# A nanobody loop against a PqqD family protein

A phenylalanine sits on a helix of the GeoRSP system PqqD family protein from Desulfuromonadia, offering its aromatic ring to a binder. The site around it combines helical surface with a strand whose backbone is open to hydrogen bonding.

Target sequence: MKKVFRNPDVMWREEEDSLLEASAGLEKGNDVTEVGTSLLFSDGIMITLNLMGTEIWKICDGRTVEEIIDSLLADFEVERAVLSQDVHSFLQDLEQKGFIFYG

Starting nanobody (VHH): QVQLQESGGGLVQAGGSLRLSCAASERLSSFDEMGWYRQAPGKEREFVATISRGGTIKYADSVKGRFTISRDNAKNTVYLQMNSLKPEDTAVYYCAALRSGKYGNVAYWGQGTQVTVSS

A model of the two together, with the target as the first chain:
């Protein structure tokens, strides 16, 4: 069981105005996947995360990948199999870029 | 690791032309978009031009009709032809490549090349 940690050397911030836009749009039933709500930066790579990407990033706090998936399933209406595939792929990509590490 | 290297900057008189090049360490088709941004002293970095994988091109209003973005997939290189240059075009020009994903986008940046337009 892999535990997931944010690399503490990564600089990041939430974009408050974009977060408010994404949250308001979601409450209205709009598709907000293209709204960037946080910005990550390390080693010349800049990552803009949407609402769900930001939530995943914030809970990379030593919990396992399965615990991340469980947390997202509690808050979002999504098929577990699809979410699991997407989350694993996303975390592998972040790890390859040095944004997270597994423990 | 993705690397982008700009070249072609320099000093030019107003009304002159320059061509910038950006060589990528990967095939251009591995990116969803590539393009050019610029940053003048004391200002925020601003959009100049982009070209998508499918060939869709966009320009900032301030450069339309004067700048042309193009690419050579065989050379993994993107170009910015800049004509009718103005002192206001003076900036560091950065090449950028974008790779999109389900939860966000990754942008890779070059180190920049200085363009100085004298009056």
């Amino acid at each position: 069981m892999k535990k997931v940690f944010r690399n503490p050397d990564v600089m990041w911030r939430e974009e408050e105005d974009s977060l408010l836009e994404a949250s308001a749009g979601l409450e209205k039933g709009n598709d907000v996947t293209e709204v960037g709500t946080s910005l990550l930066f390390s080693d010349g790579i800049m990552i803009t995360l949407n609402l769900m990407g930001t939530e995943i990033w914030k809970i990379c706090d030593g919990r396992t990948v399965e615990e991340i998936i469980d947390s997202l399933l509690a808050d979002f209406e999504v098929e577990r199999a699809v979410l699991s595939q997407d989350v694993h792929s996303f975390l592998q990509d972040l790890e390859q870029k040095g944004f997270i590490f597994y423990g | 690791q993705v690397q982008l290297q700009e070249s072609g900057g320099g000093l030019v008189q107003a009304g002159g032309s320059l061509r910038l090049s950006c060589a990528a360490s990967e095939r251009l088709s591995s990116f969803d978009e590539m393009g050019w941004y610029r940053q003048a002293p004391g200002k925020e970095r601003e959009f100049v031009a982009t070209i998508s994988r499918g060939g869709t091109i966009k320009y900032a209003d301030s450069v339309k009709g004067r700048f042309t973005i193009s690419r050579d997939n065989a050379k993994n290189t993107v170009y910015l032809q800049m004509n009718s240059l103005k002192p206001e075009d003076t900036a560091v020009y950065y090449c950028a490549a974008l790779r999109s994903g389900k939860y966000g986008n990754v942008a890779y940046w070059g180190q920049g090349t200085q363009v100085t337009v004298s009056s």

Residues are numbered sequentially along each chain, not by an antibody scheme. All structures and changes in binding here are computed rather than measured.

The nanobody meets the target through its CDR3 loop. Binder Y103 lies against that phenylalanine, F90, and against target M52, G53, I56 and D86, while binder K102 forms a salt bridge with D86. The backbones of binder Y103, N105 and A107 hydrogen-bond to those of target N50, T48 and M46, respectively. Binder V106 rests on target I47 and K97, and binder Y108 also touches K97.

Each mutant carries substitutions in the binder and is compared with the reference, the best design so far, from which it is made.

## The strand pairing and the helical surface

N105P is predicted to be strongly unfavorable for binding. In the reference, N105 pairs its backbone with target T48, whereas the mutant has no reliable bound pose. Proline lacks an amide hydrogen and restricts the backbone, so it probably disrupts this pairing. The starting design remains the reference.

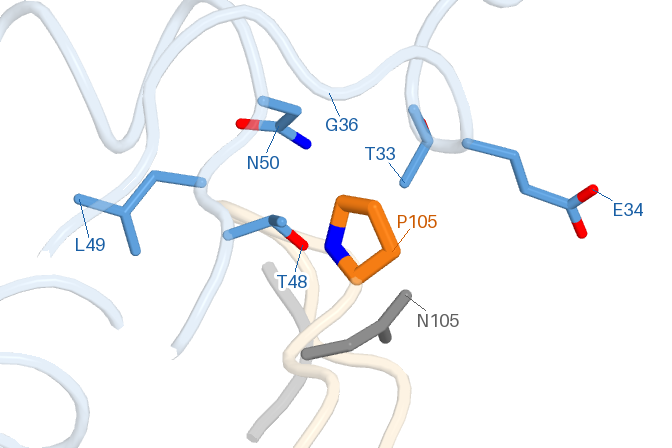
N105P near target T33, E34, G36 and T48 to N50, with the old side chain in gray, the new one in orange and target residues in blue. Each close-up shows one of several predicted models, with close polar atoms joined by dashes; only those that persist from model to model count as bonds in the text.

The Y103V/N105W mutant is expected to bind less tightly than the reference, and its placement is uncertain. Valine is too short to cover the surface that Y103 spans between target M52 and F90, and tryptophan adds bulk beside target T48. Either could account for the loss, and neither is kept.

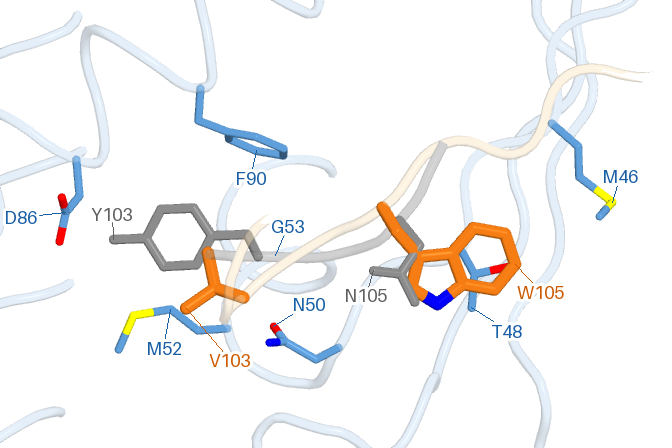
Y103V/N105W laid onto the reference pose, with target M46, T48, N50, M52, G53, D86 and F90.

With Y103N/Y108L, modelled binding weakens sharply. A small polar amide replaces the ring against the target's helices, and leucine replaces the ring against target K97. Lost aromatic packing is a reasonable explanation, though there is no dependable pose to confirm it.

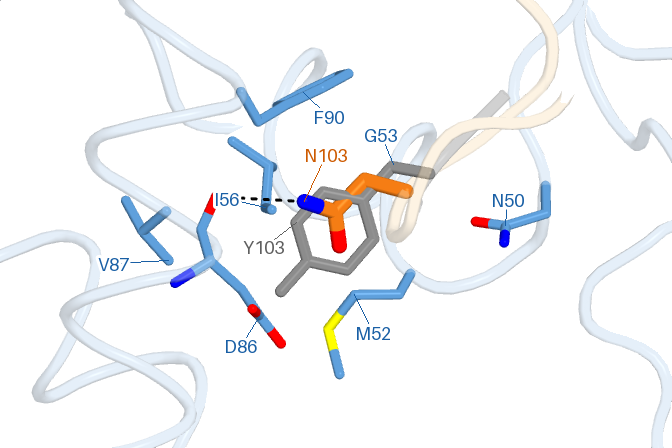
Y103N, from Y103N/Y108L, among target N50, M52, G53, I56, D86, V87 and F90.

The computed effect of N105D/Y108P is highly unfavorable. Aspartate brings a charge to the position paired with target T48, while proline removes the ring touching target K97 and constrains the end of the loop. The complex cannot be modelled with confidence, and this mutant alone cannot separate the two effects.

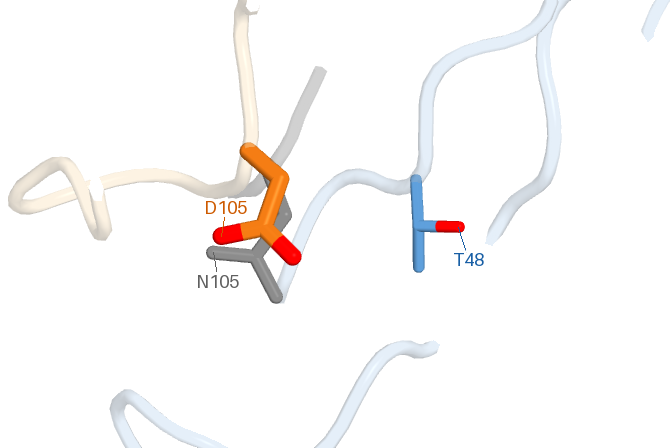
N105D, from N105D/Y108P, beside target T48.

N105L/Y108S is predicted to bind far less tightly than the reference. Leucine puts a nonpolar group opposite target T48, and serine offers little of the surface that Y108 lays against target K97. No clear pose emerges to show which matters more, and the reference stays unchanged.

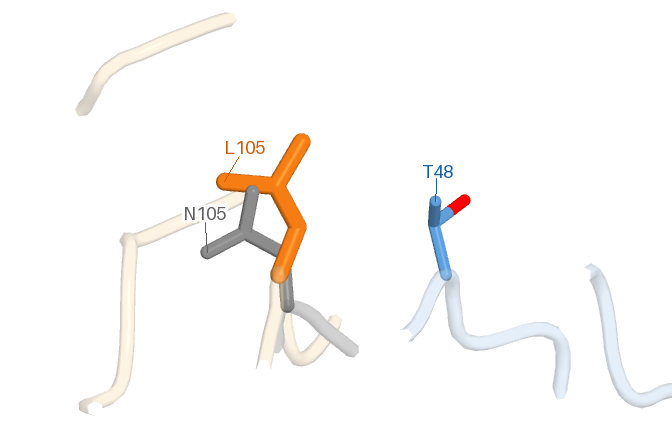
N105L, from N105L/Y108S, beside target T48.

## Between target I47 and K97

With V106G, predicted binding falls steeply, and the nanobody has no well-defined place on the target. The valine normally touches target I47 and K97, linking strand and helix. Glycine removes that side chain and loosens the backbone, so the position probably needs some bulk for packing, for holding an extended shape, or both.

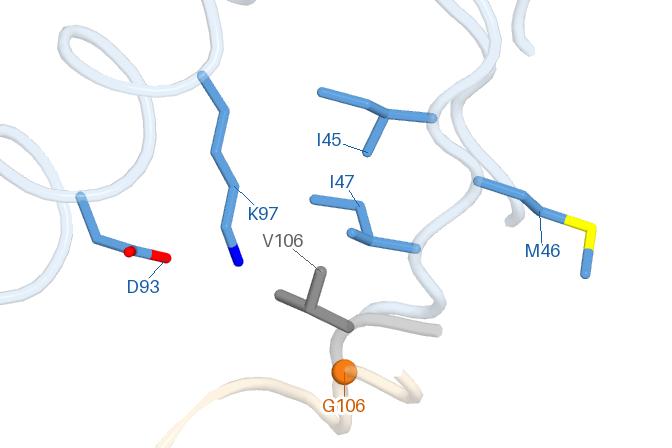
V106G with target I45, M46, I47, D93 and K97.

N105I/V106F has an unfavorable effect on computed binding. Isoleucine could in principle retain the backbone bond to target T48, while phenylalanine may be too large for the valine's place at target I47 and K97. Without a trustworthy pose, crowding is only a possibility. The pair is dropped.

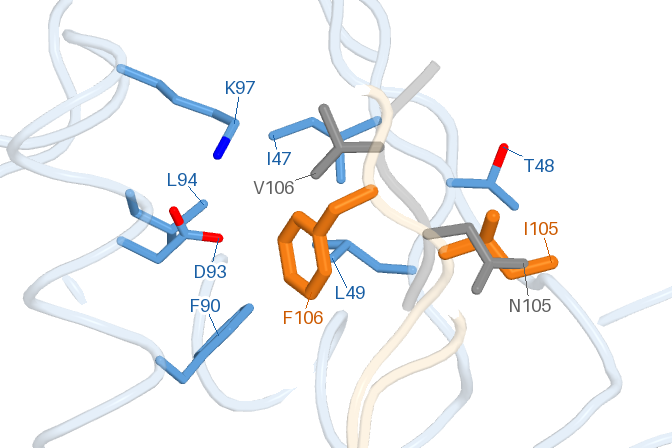
N105I/V106F with target I47, T48, L49, F90, D93, L94 and K97.

## The loop around target N50 and D86

The K102R/Y103W mutant is expected to bind much more weakly than the reference. K102 hydrogen-bonds to target N50 as well as pairing with D86, and Y103 sits against target G53 and F90. The substitutions preserve charge and aromatic character, yet yield no convincing complex. Both side chains grow, which suggests that shape matters here along with chemical class.

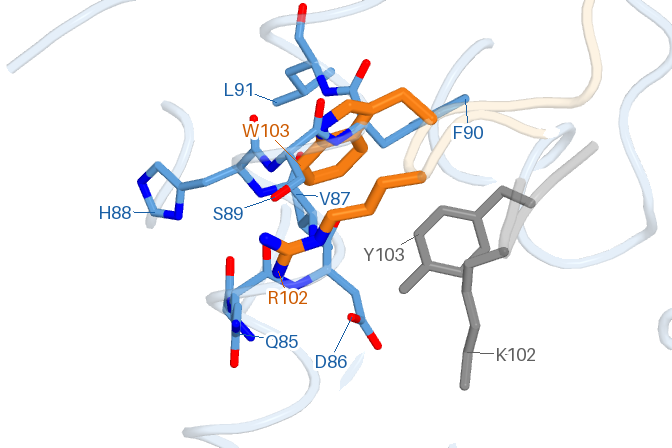
K102R/Y103W laid onto the reference pose, with target residues S84 to L91.

With Y103R/G104N, modelled binding drops heavily. Arginine might seem a good partner for target D86, but it also brings charge to the largely nonpolar surface under Y103. G104 only grazes target T48, L49 and N50, so any cost there may lie in backbone geometry or limited room. The pose is too uncertain to decide.

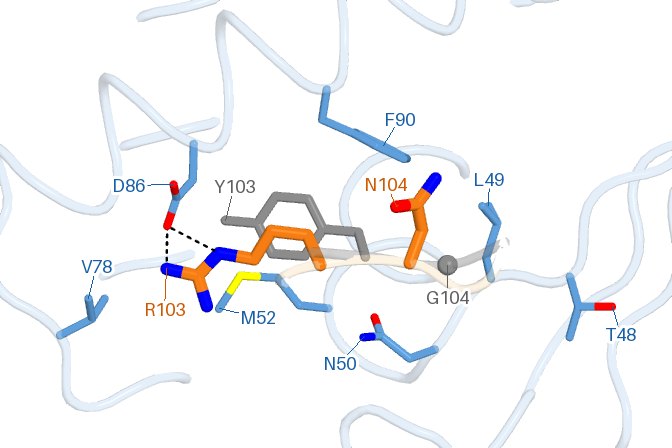
Y103R/G104N with target T48, L49, N50, M52, V78, D86 and F90.

The prediction for Y103K/G104A is strongly unfavorable, again with no settled pose. Alanine adds just a methyl group where the glycine skims the target strand, while lysine exchanges the flat ring at target F90 for a flexible, charged chain. Losing the ring is a plausible cause, but the alanine cannot be cleared.

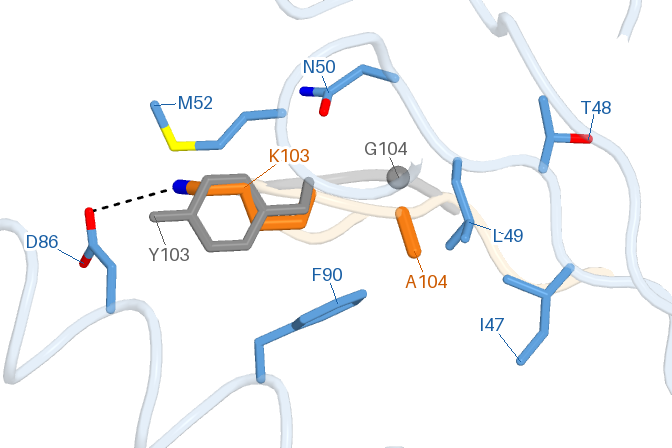
Y103K/G104A with target I47 to N50, M52, D86 and F90.

G104D/V106Y is computed to bind less tightly than the reference. Y103 is intact, but aspartate adds a charged side chain close to the target strand, and tyrosine puts a large ring where valine meets target I47 and K97. Either may fit poorly, although the new contacts cannot be assigned reliably. The starting design is still the reference.

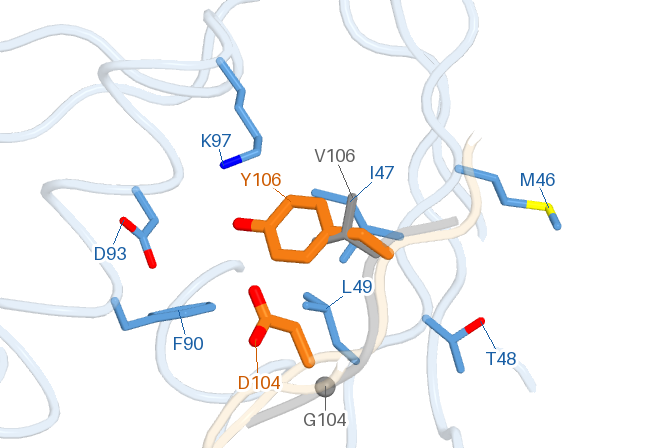
G104D/V106Y with target M46 to L49, F90, D93 and K97.

## Along the target strand from T48 to M46

With N105D alone, predicted binding improves. Aspartate makes the same backbone hydrogen bond to target T48 as asparagine, so the contacts do not explain the gain. The two are nearly identical in shape, which leaves charge as a possible cause.

This mutant becomes the reference. It also implicates Y108P, alone or in combination, in the earlier N105D/Y108P result, showing how a double mutant can hide a useful substitution.

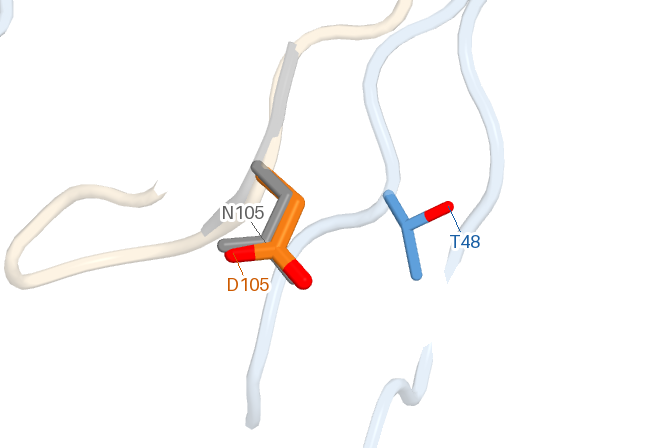
N105D beside target T48.

S100R/V106T has a favorable predicted effect. Threonine keeps valine's branched shape and its contact with target I47, and adds a hydroxyl group. The residue now hydrogen-bonds to target K97. Elsewhere, binder Y103 gains contact with target V87, while binder Y108 loses its contact with K97.

Neither serine nor arginine at position 100 touches the target consistently. The new hydrogen bond is therefore an appealing explanation, but an indirect contribution from arginine remains possible. Both substitutions join N105D in the reference.

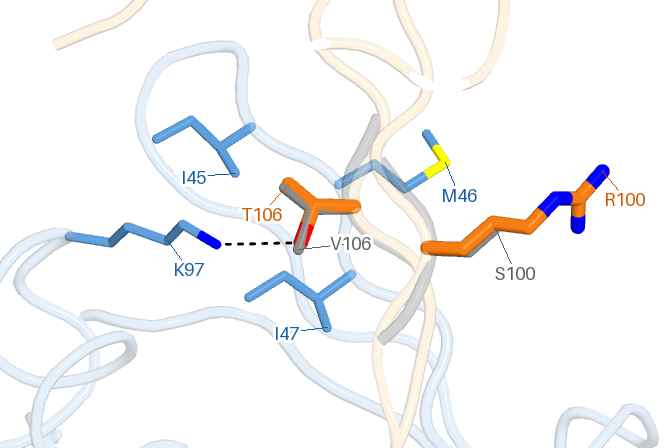
S100R/V106T with target I45, M46, I47 and K97.

The R99I/A107T mutant is expected to bind more tightly than this reference. There, A107 bonds to the backbone of target M46 without the packing seen in the starting design. T107 keeps the bond and also lies against M46. Threonine's branched side chain suits an extended strand and offers more surface than alanine, which may help.

Position 99 makes no lasting target contact before or after, though it could influence the loop's shape. The two substitutions are carried forward together.

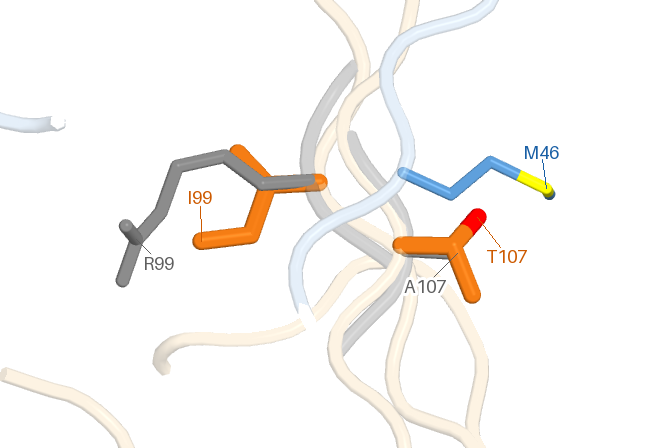
R99I/A107T with target M46.

## The helical surface at target F90 and K97

With Y103I/T106V, computed binding weakens greatly. Isoleucine retains the backbone bond to target N50 and still touches G53, I56, D86 and F90, but does not reach M52 or V87. Valine keeps the packing against target I47 and K97 but gives up the hydrogen bond to K97. Binder K102 also stops packing against target D86.

Nonpolar character alone thus appears insufficient across these positions, although the loss cannot be divided between them. The reference is retained.

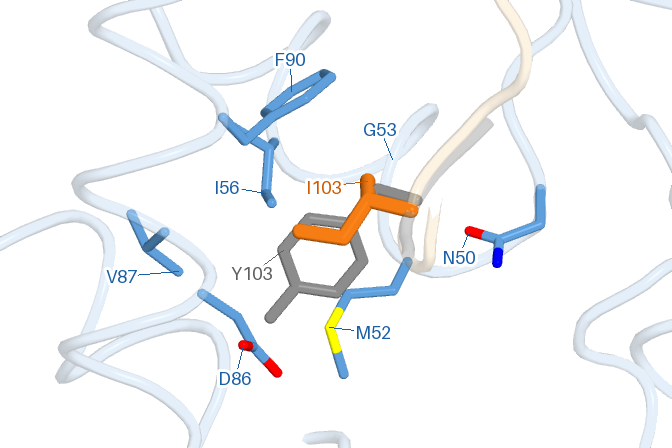
Y103I, from Y103I/T106V, among target N50, M52, G53, I56, D86, V87 and F90.

Y103K/T106V is predicted to be very unfavorable, and it gives no credible bound arrangement. Valine lacks the hydroxyl that threonine offers to target K97, and lysine is probably a poor replacement for a ring lying against target M52, I56, V87 and F90. Neither substitution is kept.

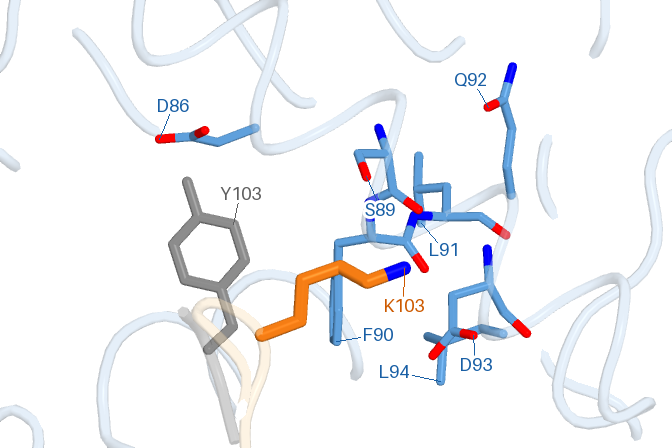
Y103K, from Y103K/T106V, laid onto the reference pose, with target D86 and S89 to L94.

## The interface as a whole

The best design of the series is R99I/S100R/N105D/V106T/A107T. It is predicted to bind far better than the starting nanobody, and its interface is modelled with confidence.

Final sequence: QVQLQESGGGLVQAGGSLRLSCAASERLSSFDEMGWYRQAPGKEREFVATISRGGTIKYADSVKGRFTISRDNAKNTVYLQMNSLKPEDTAVYYCAALIRGKYGDTTYWGQGTQVTVSS

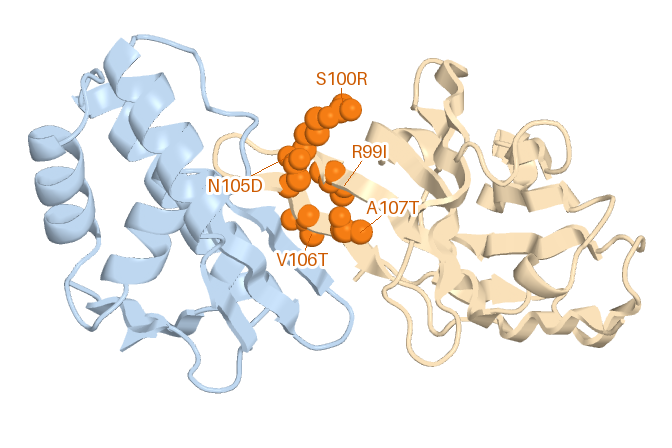
The whole final complex, with the target in pale blue, the binder in pale orange and side chains that differ from the start as orange spheres.

The predictions favor a binder that runs alongside the target's strand while laying a ring against its helices. Binder Y103, D105, T107 and framework W109 form backbone hydrogen bonds with target N50, T48, M46 and G44, respectively. T107 and W109 also rest against target M46, and binder Y108 now lies against target I45.

At the helices, the preferred binder residues are lysine at 102, paired with target D86, and tyrosine at 103, reaching from target M52 to V87 and F90, followed by glycine at 104. Along the strand, the models favor compact side chains: aspartate at 105, and threonine at 106 and 107, where it can pack and, at 106, also hydrogen-bond to target K97. The threonines arrive together with R100 and I99, so their individual contributions are unresolved.

The clearest things to avoid are proline at 105 and glycine at 106, with proline at 108 also implicated. Every mutant that replaces Y103 or G104, or puts an aromatic ring at 106, also has weaker predicted binding, though each carries a second substitution. Overall, the predictions favor keeping the tyrosine and the backbone pairing intact, and making modest polar changes along the strand.